# Designing a minibinder against a Microvirga DUF930 protein

The target is a DUF930 domain-containing protein from Microvirga.

Target sequence: MLPLFEEETRLEQLCDLEAMAQIAALRLFLPDRVVAYAKADTRIVGDTLIADGAAFRSKRLWYGLSFTCGLSANRQAVESFAFTLGSEIPQRLWEKYNLPDPSLDSD

Starting binder sequence: MRELRINDNIYALIEDLEEGWLVYVYDKDDELLETIAYPKKYTSDEDLEDELFEAVEELEEKLR

Predicted structure:
Amino acid sequence: MLPLFEEETRLEQLCDLEAMAQIAALRLFLPDRVVAYAKADTRIVGDTLIADGAAFRSKRLWYGLSFTCGLSANRQAVESFAFTLGSEIPQRLWEKYNLPDPSLDSD
Amino acid sequence: MRELRINDNIYALIEDLEEGWLVYVYDKDDELLETIAYPKKYTSDEDLEDELFEAVEELEEKLR
Repeated sequence: MLPLFEEETRLEQLCDLEAMAQIAALRLFLPDRVVAYAKADTRIVGDTLIADGAAFRSKRLWYGLSFTCGLSANRQAVESFAFTLGSEIPQRLWEKYNLPDPSLDSD
Repeated sequence: MRELRINDNIYALIEDLEEGWLVYVYDKDDELLETIAYPKKYTSDEDLEDELFEAVEELEEKLR
């Protein structure tokens, strides 16, 4: 059971890193953080991780995000990826969605 | 930018960017429903429309 729990966390982190890379590739944002479960839990269907209520941070602001992250059969790599860009999330909602407030960061 | 009619109620405008496609999905009243990005690393030009049709089916399910 513990390896399965750690595996789901690893898959989420792998997909979060890919999300930041692909958002940055559009040259519209400078993403530095993704929270895959901000508005809703992630789910896994087969080898696809689906985040319908994610958020990403760019320039100290949070934005809505949804993504579909298809994984290789051995789950070591991302093989497919698509995402939906949402609107800026008002700061009054950050605590509700467990989004870190950049003003509280040490850097 | 090209336009793609998906069904009687939904159309899309597709922007071809260097690293991906940025797809703006509208309803028949010209209201923006979603902005979807398809990275070219993962989506071929040949597969783009099929991916988009599938995404719109899911979108319409959520709007019901």

Nothing here has been measured experimentally: both the structures and the effects on binding are computational predictions.

## Round 1: I6V+E34Q

With I6V+E34Q, predicted affinity increases greatly. Binder Gln34, on the fourth strand, rests against target Thr84 just as glutamate does, but without the negative charge. Position 6, on the first strand, has no lasting target contact as either residue. Elsewhere, binder Leu17 gains packing against target Leu26, and binder Pro39 against target Phe83. This suggests a snugger fit, although neither mutation can be credited alone. Both are kept in the template, the best design so far, on which new mutations are made.

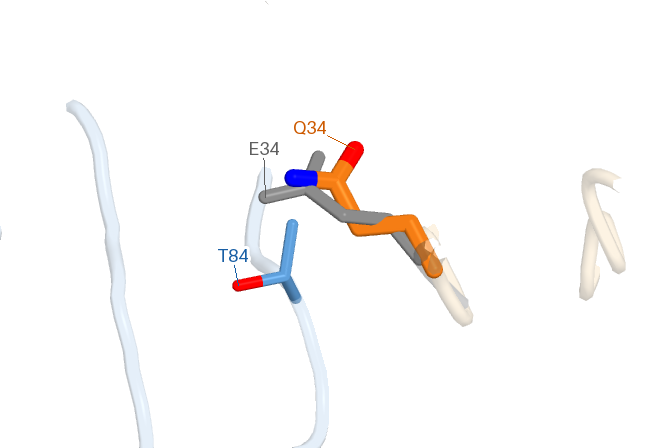
E34Q beside target Thr84, with the old side chain in gray, the new one in orange and the target in blue. Here and below, any dashes link polar atoms that lie close in one sampled model; the description keeps to bonds found in a majority of the models.

## Round 2: L17E+Q34I

L17E+Q34I sharply reduces predicted binding. Leu17, on the binder's second strand, makes a hydrophobic contact with target Leu26 that glutamate does not maintain. Binder Ile34 still lies against target Thr84. Putting a carboxylate in place of a nonpolar partner for leucine is a plausible cause, though Q34I may contribute. The template stands.

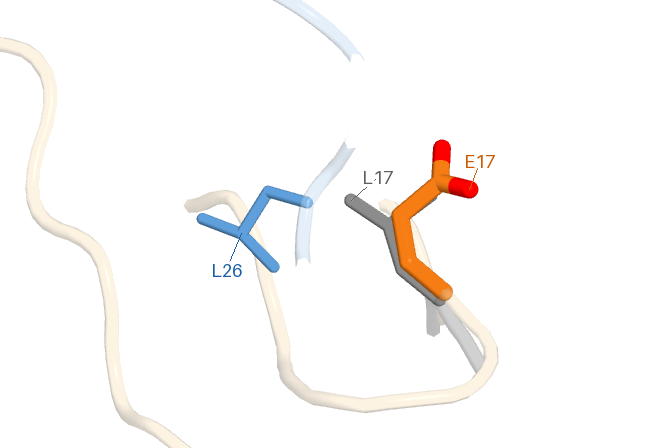
L17E shown with target Leu26.

## Round 3: E19H+L22W+Y42R

Predicted affinity decreases steeply with E19H+L22W+Y42R, and the set is discarded. In the template, binder Glu19 sits in a loop against target Ala25, while Leu22 on the third strand grazes target leucines. Binder Tyr42, in another loop, hydrogen-bonds to target Glu18 and nestles against it, Gln22 and the stretch from Val78 to Phe81. The variant cannot be placed reliably on the target. Loss of the well-connected tyrosine is a likely, but unisolated, cause.

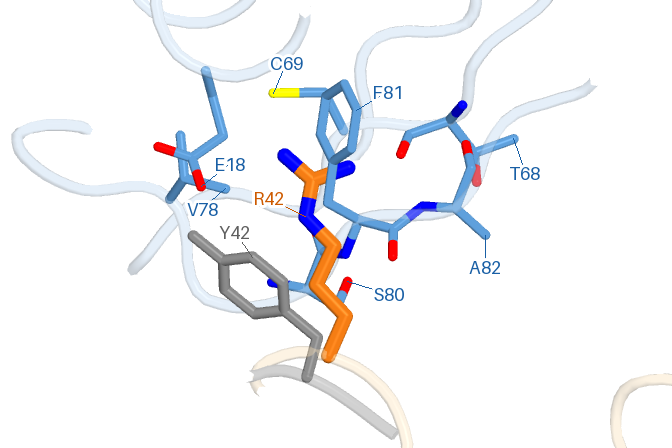
Y42R, overlaid on the template's pose, near target Glu18, Val78, Ser80 and Phe81.

## Round 4: L17I+L22W

The pair L17I+L22W leaves predicted binding much reduced and is not kept. In the template, binder Leu17 meets target Leu26, and binder Leu22 lightly brushes target Leu26, Leu28 and Leu85. Both replacements are hydrophobic, yet no dependable bound arrangement emerges. Shape may therefore matter beside these leucines: isoleucine branches closer to the backbone, and tryptophan needs far more room.

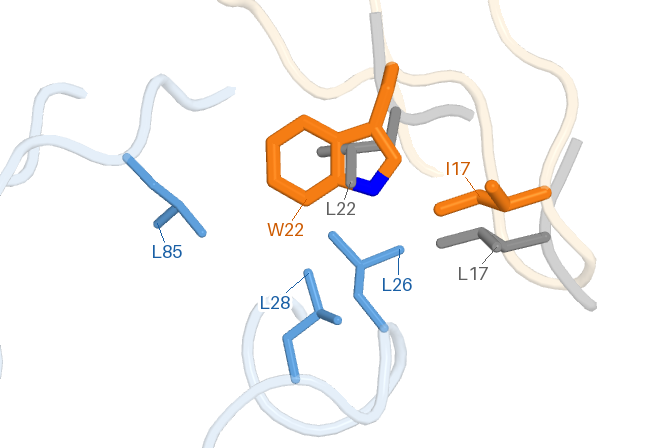
L22W and L17I with target Leu26, Leu28 and Leu85.

## Round 5: I36V+K41E+Y42V

I36V+K41E+Y42V causes a large decrease in predicted affinity. In the template, the binder loop holds target Glu18 through a Lys41 salt bridge and the Tyr42 hydrogen bond. Glutamate reverses the lysine's charge, and valine has neither ring nor hydroxyl. The binder settles differently, with Glu41 skimming target Ala24 and Val42 against target Asp32. Its residue 36 trades faint contact with target Phe83 and Thr84 for a backbone hydrogen bond to target Gln13. Losing the hold on Glu18 may explain the shift. The template is retained.

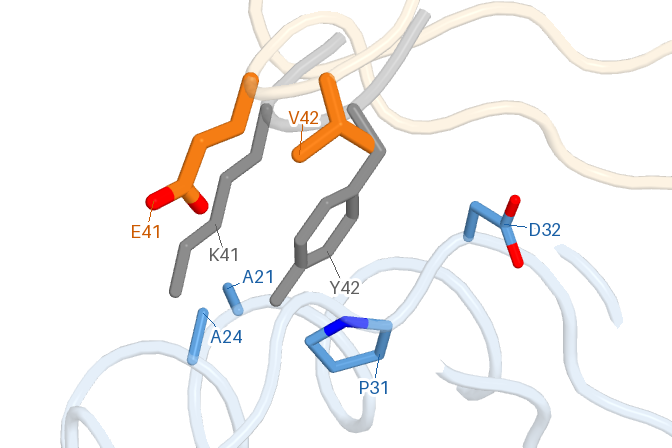
Y42V and K41E, with the two binders superposed, near target Ala21, Ala24, Pro31 and Asp32.

## Round 6: L22V+Y38L+Y42L

With L22V+Y38L+Y42L, predicted binding is strongly reduced, so none of these mutations advances. Binder Leu22 is shortened, Tyr38 loses the ring that lies on target Ala82, and Tyr42 loses both its ring and the hydroxyl that reaches target Glu18. The variant's position is uncertain, but leucine presumably makes a poor substitute where a flat face and a hydrogen bond work together.

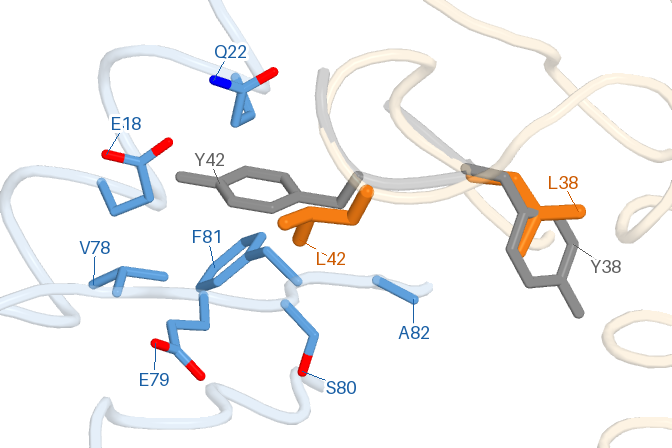
Y42L and Y38L, overlaid on the template's pose, with target Glu18, Gln22 and Val78 through Ala82.

## Round 7: T35V+K41R+D45E

T35V+K41R+D45E greatly decreases predicted affinity and is dropped. In the template, binder Thr35 pairs backbone to backbone with target Leu85 and packs against it, binder Lys41 pairs with target Glu18, and Asp45 on the binder helix has no stable target partner. Valine retains the backbone groups, and the other mutations preserve charge, yet no trustworthy complex results. The contacts do not explain so large a loss.

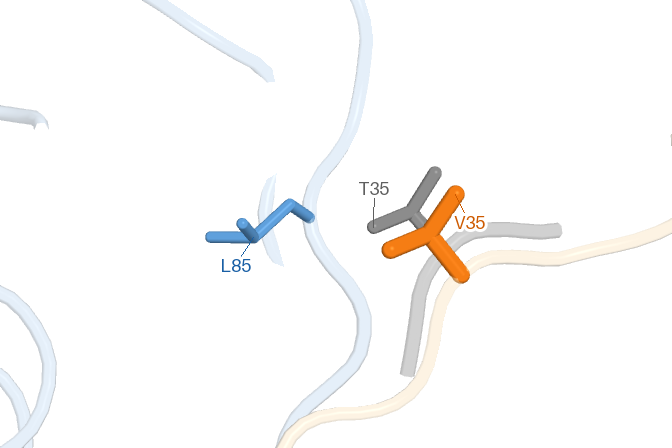
T35V next to target Leu85.

## Round 8: I36V+P39F+K41S

Predicted binding is heavily reduced by I36V+P39F+K41S. Pro39, on the template's fourth strand, fits among target Gln22, Phe81 and Phe83, whereas binder Ile36 makes only glancing contact. Phenylalanine may be too large for the proline's niche, and serine cannot replace the Lys41 salt bridge to target Glu18. The variant has no well-defined placement, and the template stays.

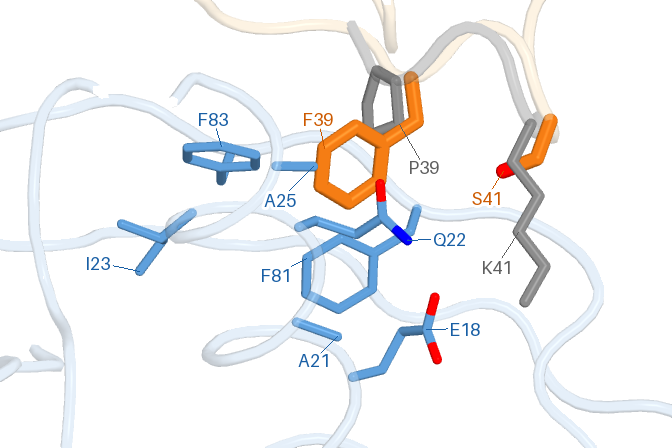
P39F and K41S, overlaid on the template's pose, near target Glu18, Gln22, Phe81 and Phe83.

## Round 9: Q34H+T35L+I36Y

For Q34H+T35L+I36Y, predicted affinity decreases sharply. These consecutive positions on the binder's fourth strand run alongside target Phe83, Thr84 and Leu85 in the template. Threonine and isoleucine are beta-branched and favor an extended backbone, so replacing them while adding bulk could disturb the strand pairing. The modelled complex is too uncertain to confirm this, and the mutations are set aside.

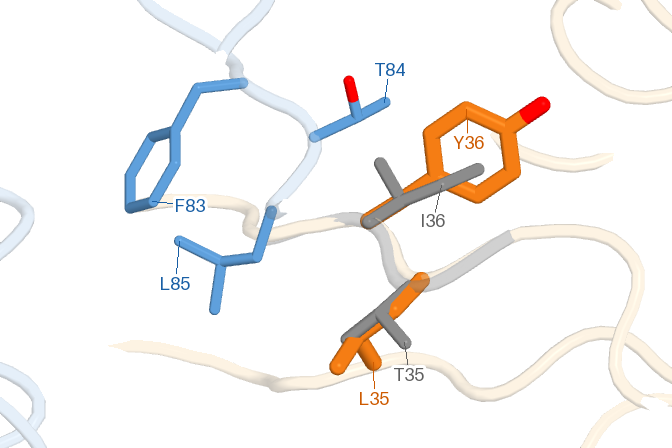
T35L and I36Y, overlaid on the template's pose, along target Phe83, Thr84 and Leu85.

## Round 10: A37T+P39R+K41H

A37T+P39R+K41H reduces predicted binding by a wide margin and is rejected. In the template, binder Ala37 shares a backbone hydrogen bond with target Phe83 and also packs against it. The mutations enlarge this alanine, put a long cation in the proline's niche, and replace the lysine facing target Glu18 with a mostly neutral histidine. Any of these could account for the lack of a convincing binding mode.

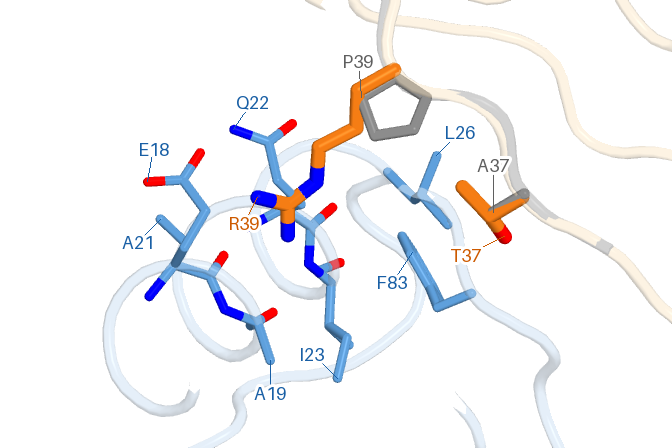
P39R and A37T, overlaid on the template's pose, near target Glu18, Gln22, Leu26 and Phe83.

## Round 11: E15N+G20A+D27S

With E15N+G20A+D27S, predicted binding is improved, and this variant becomes the template. Ala20, on the binder's third strand, gains a light touch on target Leu26 that glycine lacks. Binder positions 15 and 27 have no persistent target contact before or after, and binder Tyr42 loses its packing against target Gln22. The added methyl group, a stiffer strand or the removal of negative charge might help, but the contacts do not settle which.

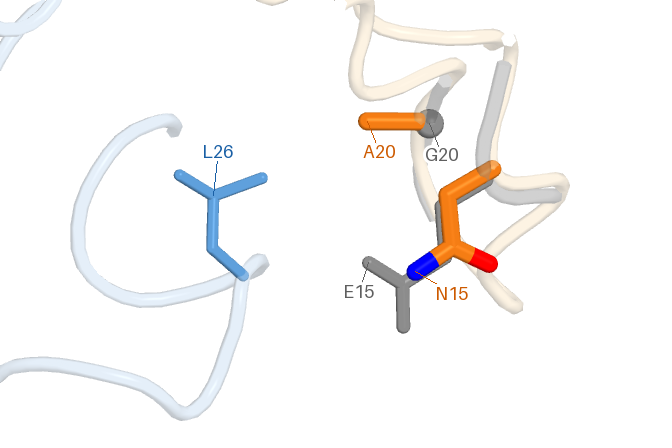
G20A and E15N shown with target Leu26.

## Round 12: E18K+Y38R+Y42S

E18K+Y38R+Y42S brings a steep decrease in predicted affinity and is not adopted. The binder's own Glu18 lies in a loop just within reach of target Arg27, which could repel a lysine. Binder Tyr38 gives up its ring beside target Ala82, and serine at 42 is too small to cover target Val78 through Phe81. With no reliable placement of the variant, these explanations remain tentative.

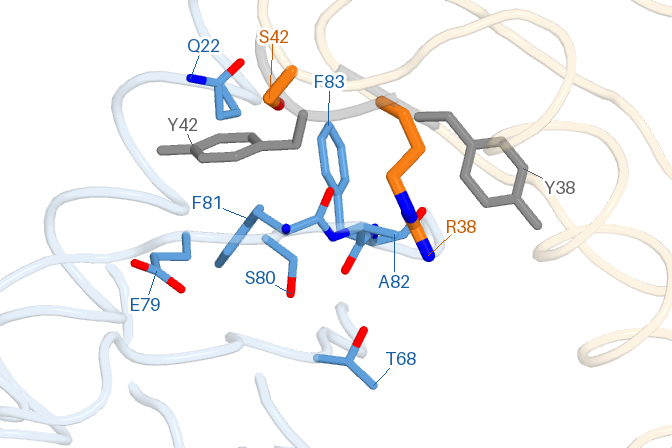
Y42S and Y38R, overlaid on the template's pose, near target Gln22 and Glu79 through Phe83.

## Round 13: E18D+Y38F

Predicted binding is essentially unchanged by E18D+Y38F. Binder Asp18 forms a salt bridge with target Arg27, where glutamate makes only marginal contact, and binder Phe38 rests on target Ala82 as tyrosine does. The hydroxyl at 38 appears dispensable, and the new ion pair brings no evident net gain, perhaps because water competes for charges on loops. Neither mutation is carried forward.

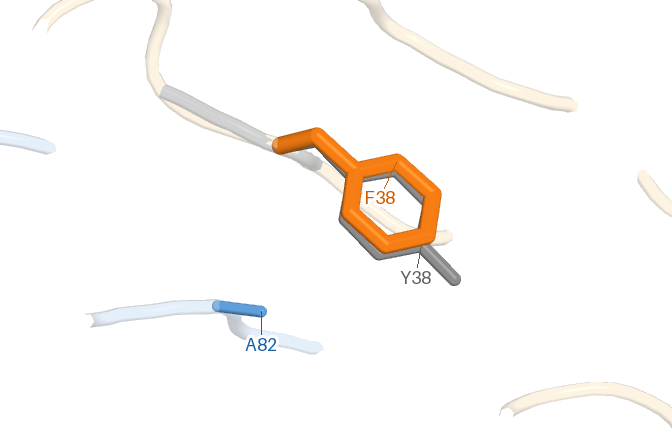
Y38F beside target Ala82.

## Round 14: P39Y+Y42W

With P39Y+Y42W, predicted affinity decreases greatly. Tyrosine at binder position 39 may crowd target Gln22, Phe81 and Phe83, which accommodate the compact proline. Tryptophan at 42 remains aromatic, but is wider and lacks the hydroxyl that bonds to target Glu18. No clear bound geometry is found, so the extra surface offers no visible benefit. The template remains in place.

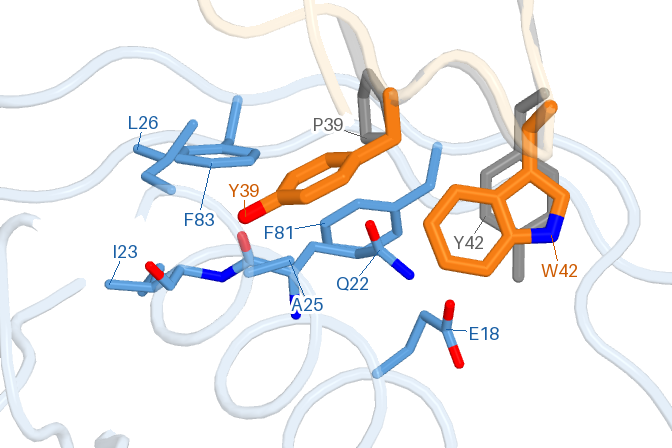
Y42W and P39Y, overlaid on the template's pose, near target Glu18, Gln22, Phe81 and Phe83.

## Round 15: Y42L+K62N

Y42L+K62N severely reduces predicted binding and is discarded. The variant's location on the target is unresolved. Because Lys62, on the binder helix, has no regular target contact in the template, suspicion falls mainly on the loss of Tyr42. Leucine cannot hydrogen-bond to target Glu18 and probably fits less well along target Val78 through Phe81, although an effect of K62N on the helix is not excluded.

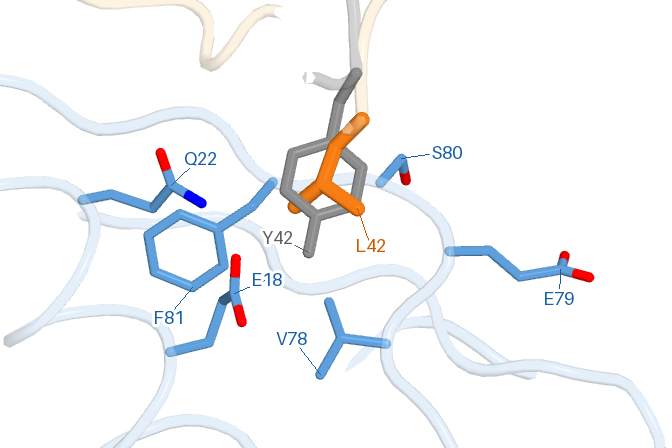
Y42L with target Glu18, Gln22 and Val78 through Phe81.

## Round 16: L17G+P39D+K62H

Predicted affinity decreases markedly with L17G+P39D+K62H, a large loss that leaves the template as it is. Binder Leu17 by now only grazes target Leu26, but glycine could loosen its strand. Aspartate in place of binder Pro39 would bring a charge near the rings of target Phe81 and Phe83, while binder Lys62 has no steady contact to lose. No credible complex is available to separate these effects.

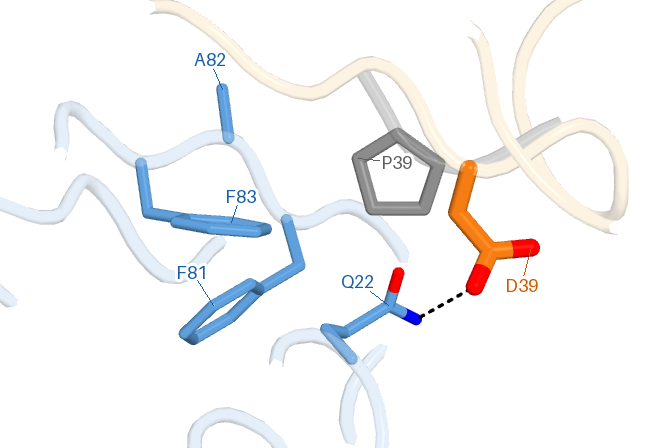
P39D among target Gln22, Phe81, Ala82 and Phe83.

## Round 17: Q34K+I36V+P39R

Under Q34K+I36V+P39R, predicted binding is greatly reduced, and the set is not kept. The binder's fourth strand gains a charge opposite target Thr84, loses a little bulk at 36, and loses the proline that meets target Gln22, Phe81 and Phe83. The variant finds no secure position. Arginine at 39 also appears in round 10, consistent with a poor fit for a long, charged chain there.

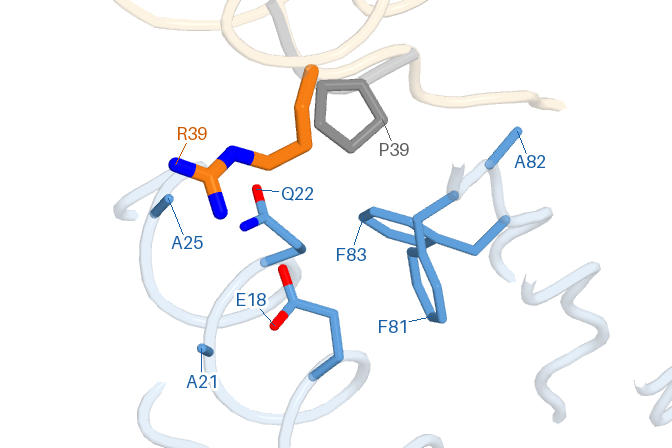
P39R, overlaid on the template's pose, near target Glu18, Gln22, Phe81 and Phe83.

## Round 18: D8E+Y38F+E54A

D8E+Y38F+E54A leaves predicted binding about unchanged. Binder position 8, in a loop, and position 54, on the helix, form no lasting target contacts in either design. Binder Phe38 again preserves the packing against target Ala82, supporting the inference that the ring suffices without its hydroxyl. The template is retained with its tyrosine.

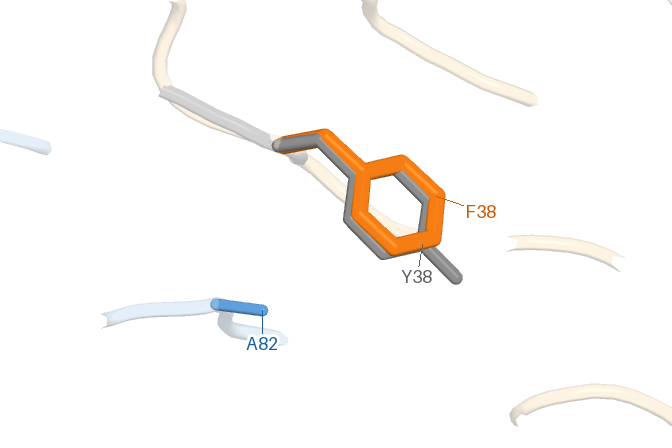
Y38F shown with target Ala82.

## Round 19: M1P+D45A+E51K

With M1P+D45A+E51K, predicted affinity increases, and the mutations are kept. Position 1 is the binder's amino terminus, and 45 and 51 lie on its helix. None engages the target steadily before or after, so direct contacts do not explain the gain. A steadier fold or a less negative net charge might be responsible.

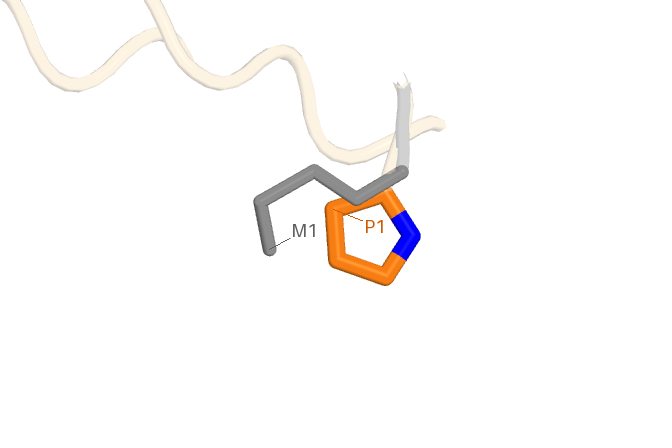
M1P on the binder, with no target residue close enough to be drawn.

## What the target wants from a binder

The best design overall comes from round 19 and carries M1P+I6V+E15N+G20A+D27S+E34Q+D45A+E51K. Its predicted binding is greatly improved over the start, and its interface is modelled with confidence.

Final binder sequence: PRELRVNDNIYALINDLEEAWLVYVYSKDDELLQTIAYPKKYTSAEDLEDKLFEAVEELEEKLR

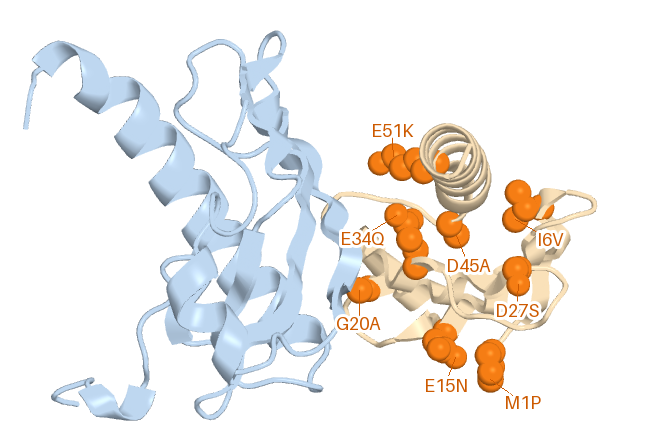
The whole final complex, with the target in pale blue, the binder in pale orange and side chains that differ from the start as orange spheres.

The predictions favor a binder strand that pairs with the target's strand, through backbone hydrogen bonds from binder Thr35 to target Leu85 and from binder Ala37 to target Phe83. Along it, the favored binder side chains are a neutral Gln34 against target Thr84, a small Ala37 against target Leu26 and Phe83, tyrosine or phenylalanine at 38 against target Ala82, and a compact Pro39 among target Gln22, Phe81 and Phe83.

In the following loop, they favor Lys41 and Tyr42, which together hold target Glu18 while the tyrosine covers target Val78 through Phe81. In another loop, binder Glu19 rests on target Ala25 and binder Glu18 ends up in a salt bridge with target Arg27, though such a bridge shows no clear benefit in round 13.

The predictions disfavor replacing binder Tyr42 or Lys41, putting bulky or charged residues at 39, and exchanging the leucines at 17 and 22, with the caveat that each such change is tried alongside others. Every predicted gain leaves binder residues 35 to 42 intact and removes acidic side chains elsewhere. The favored course is to preserve that segment and adjust the scaffold around it.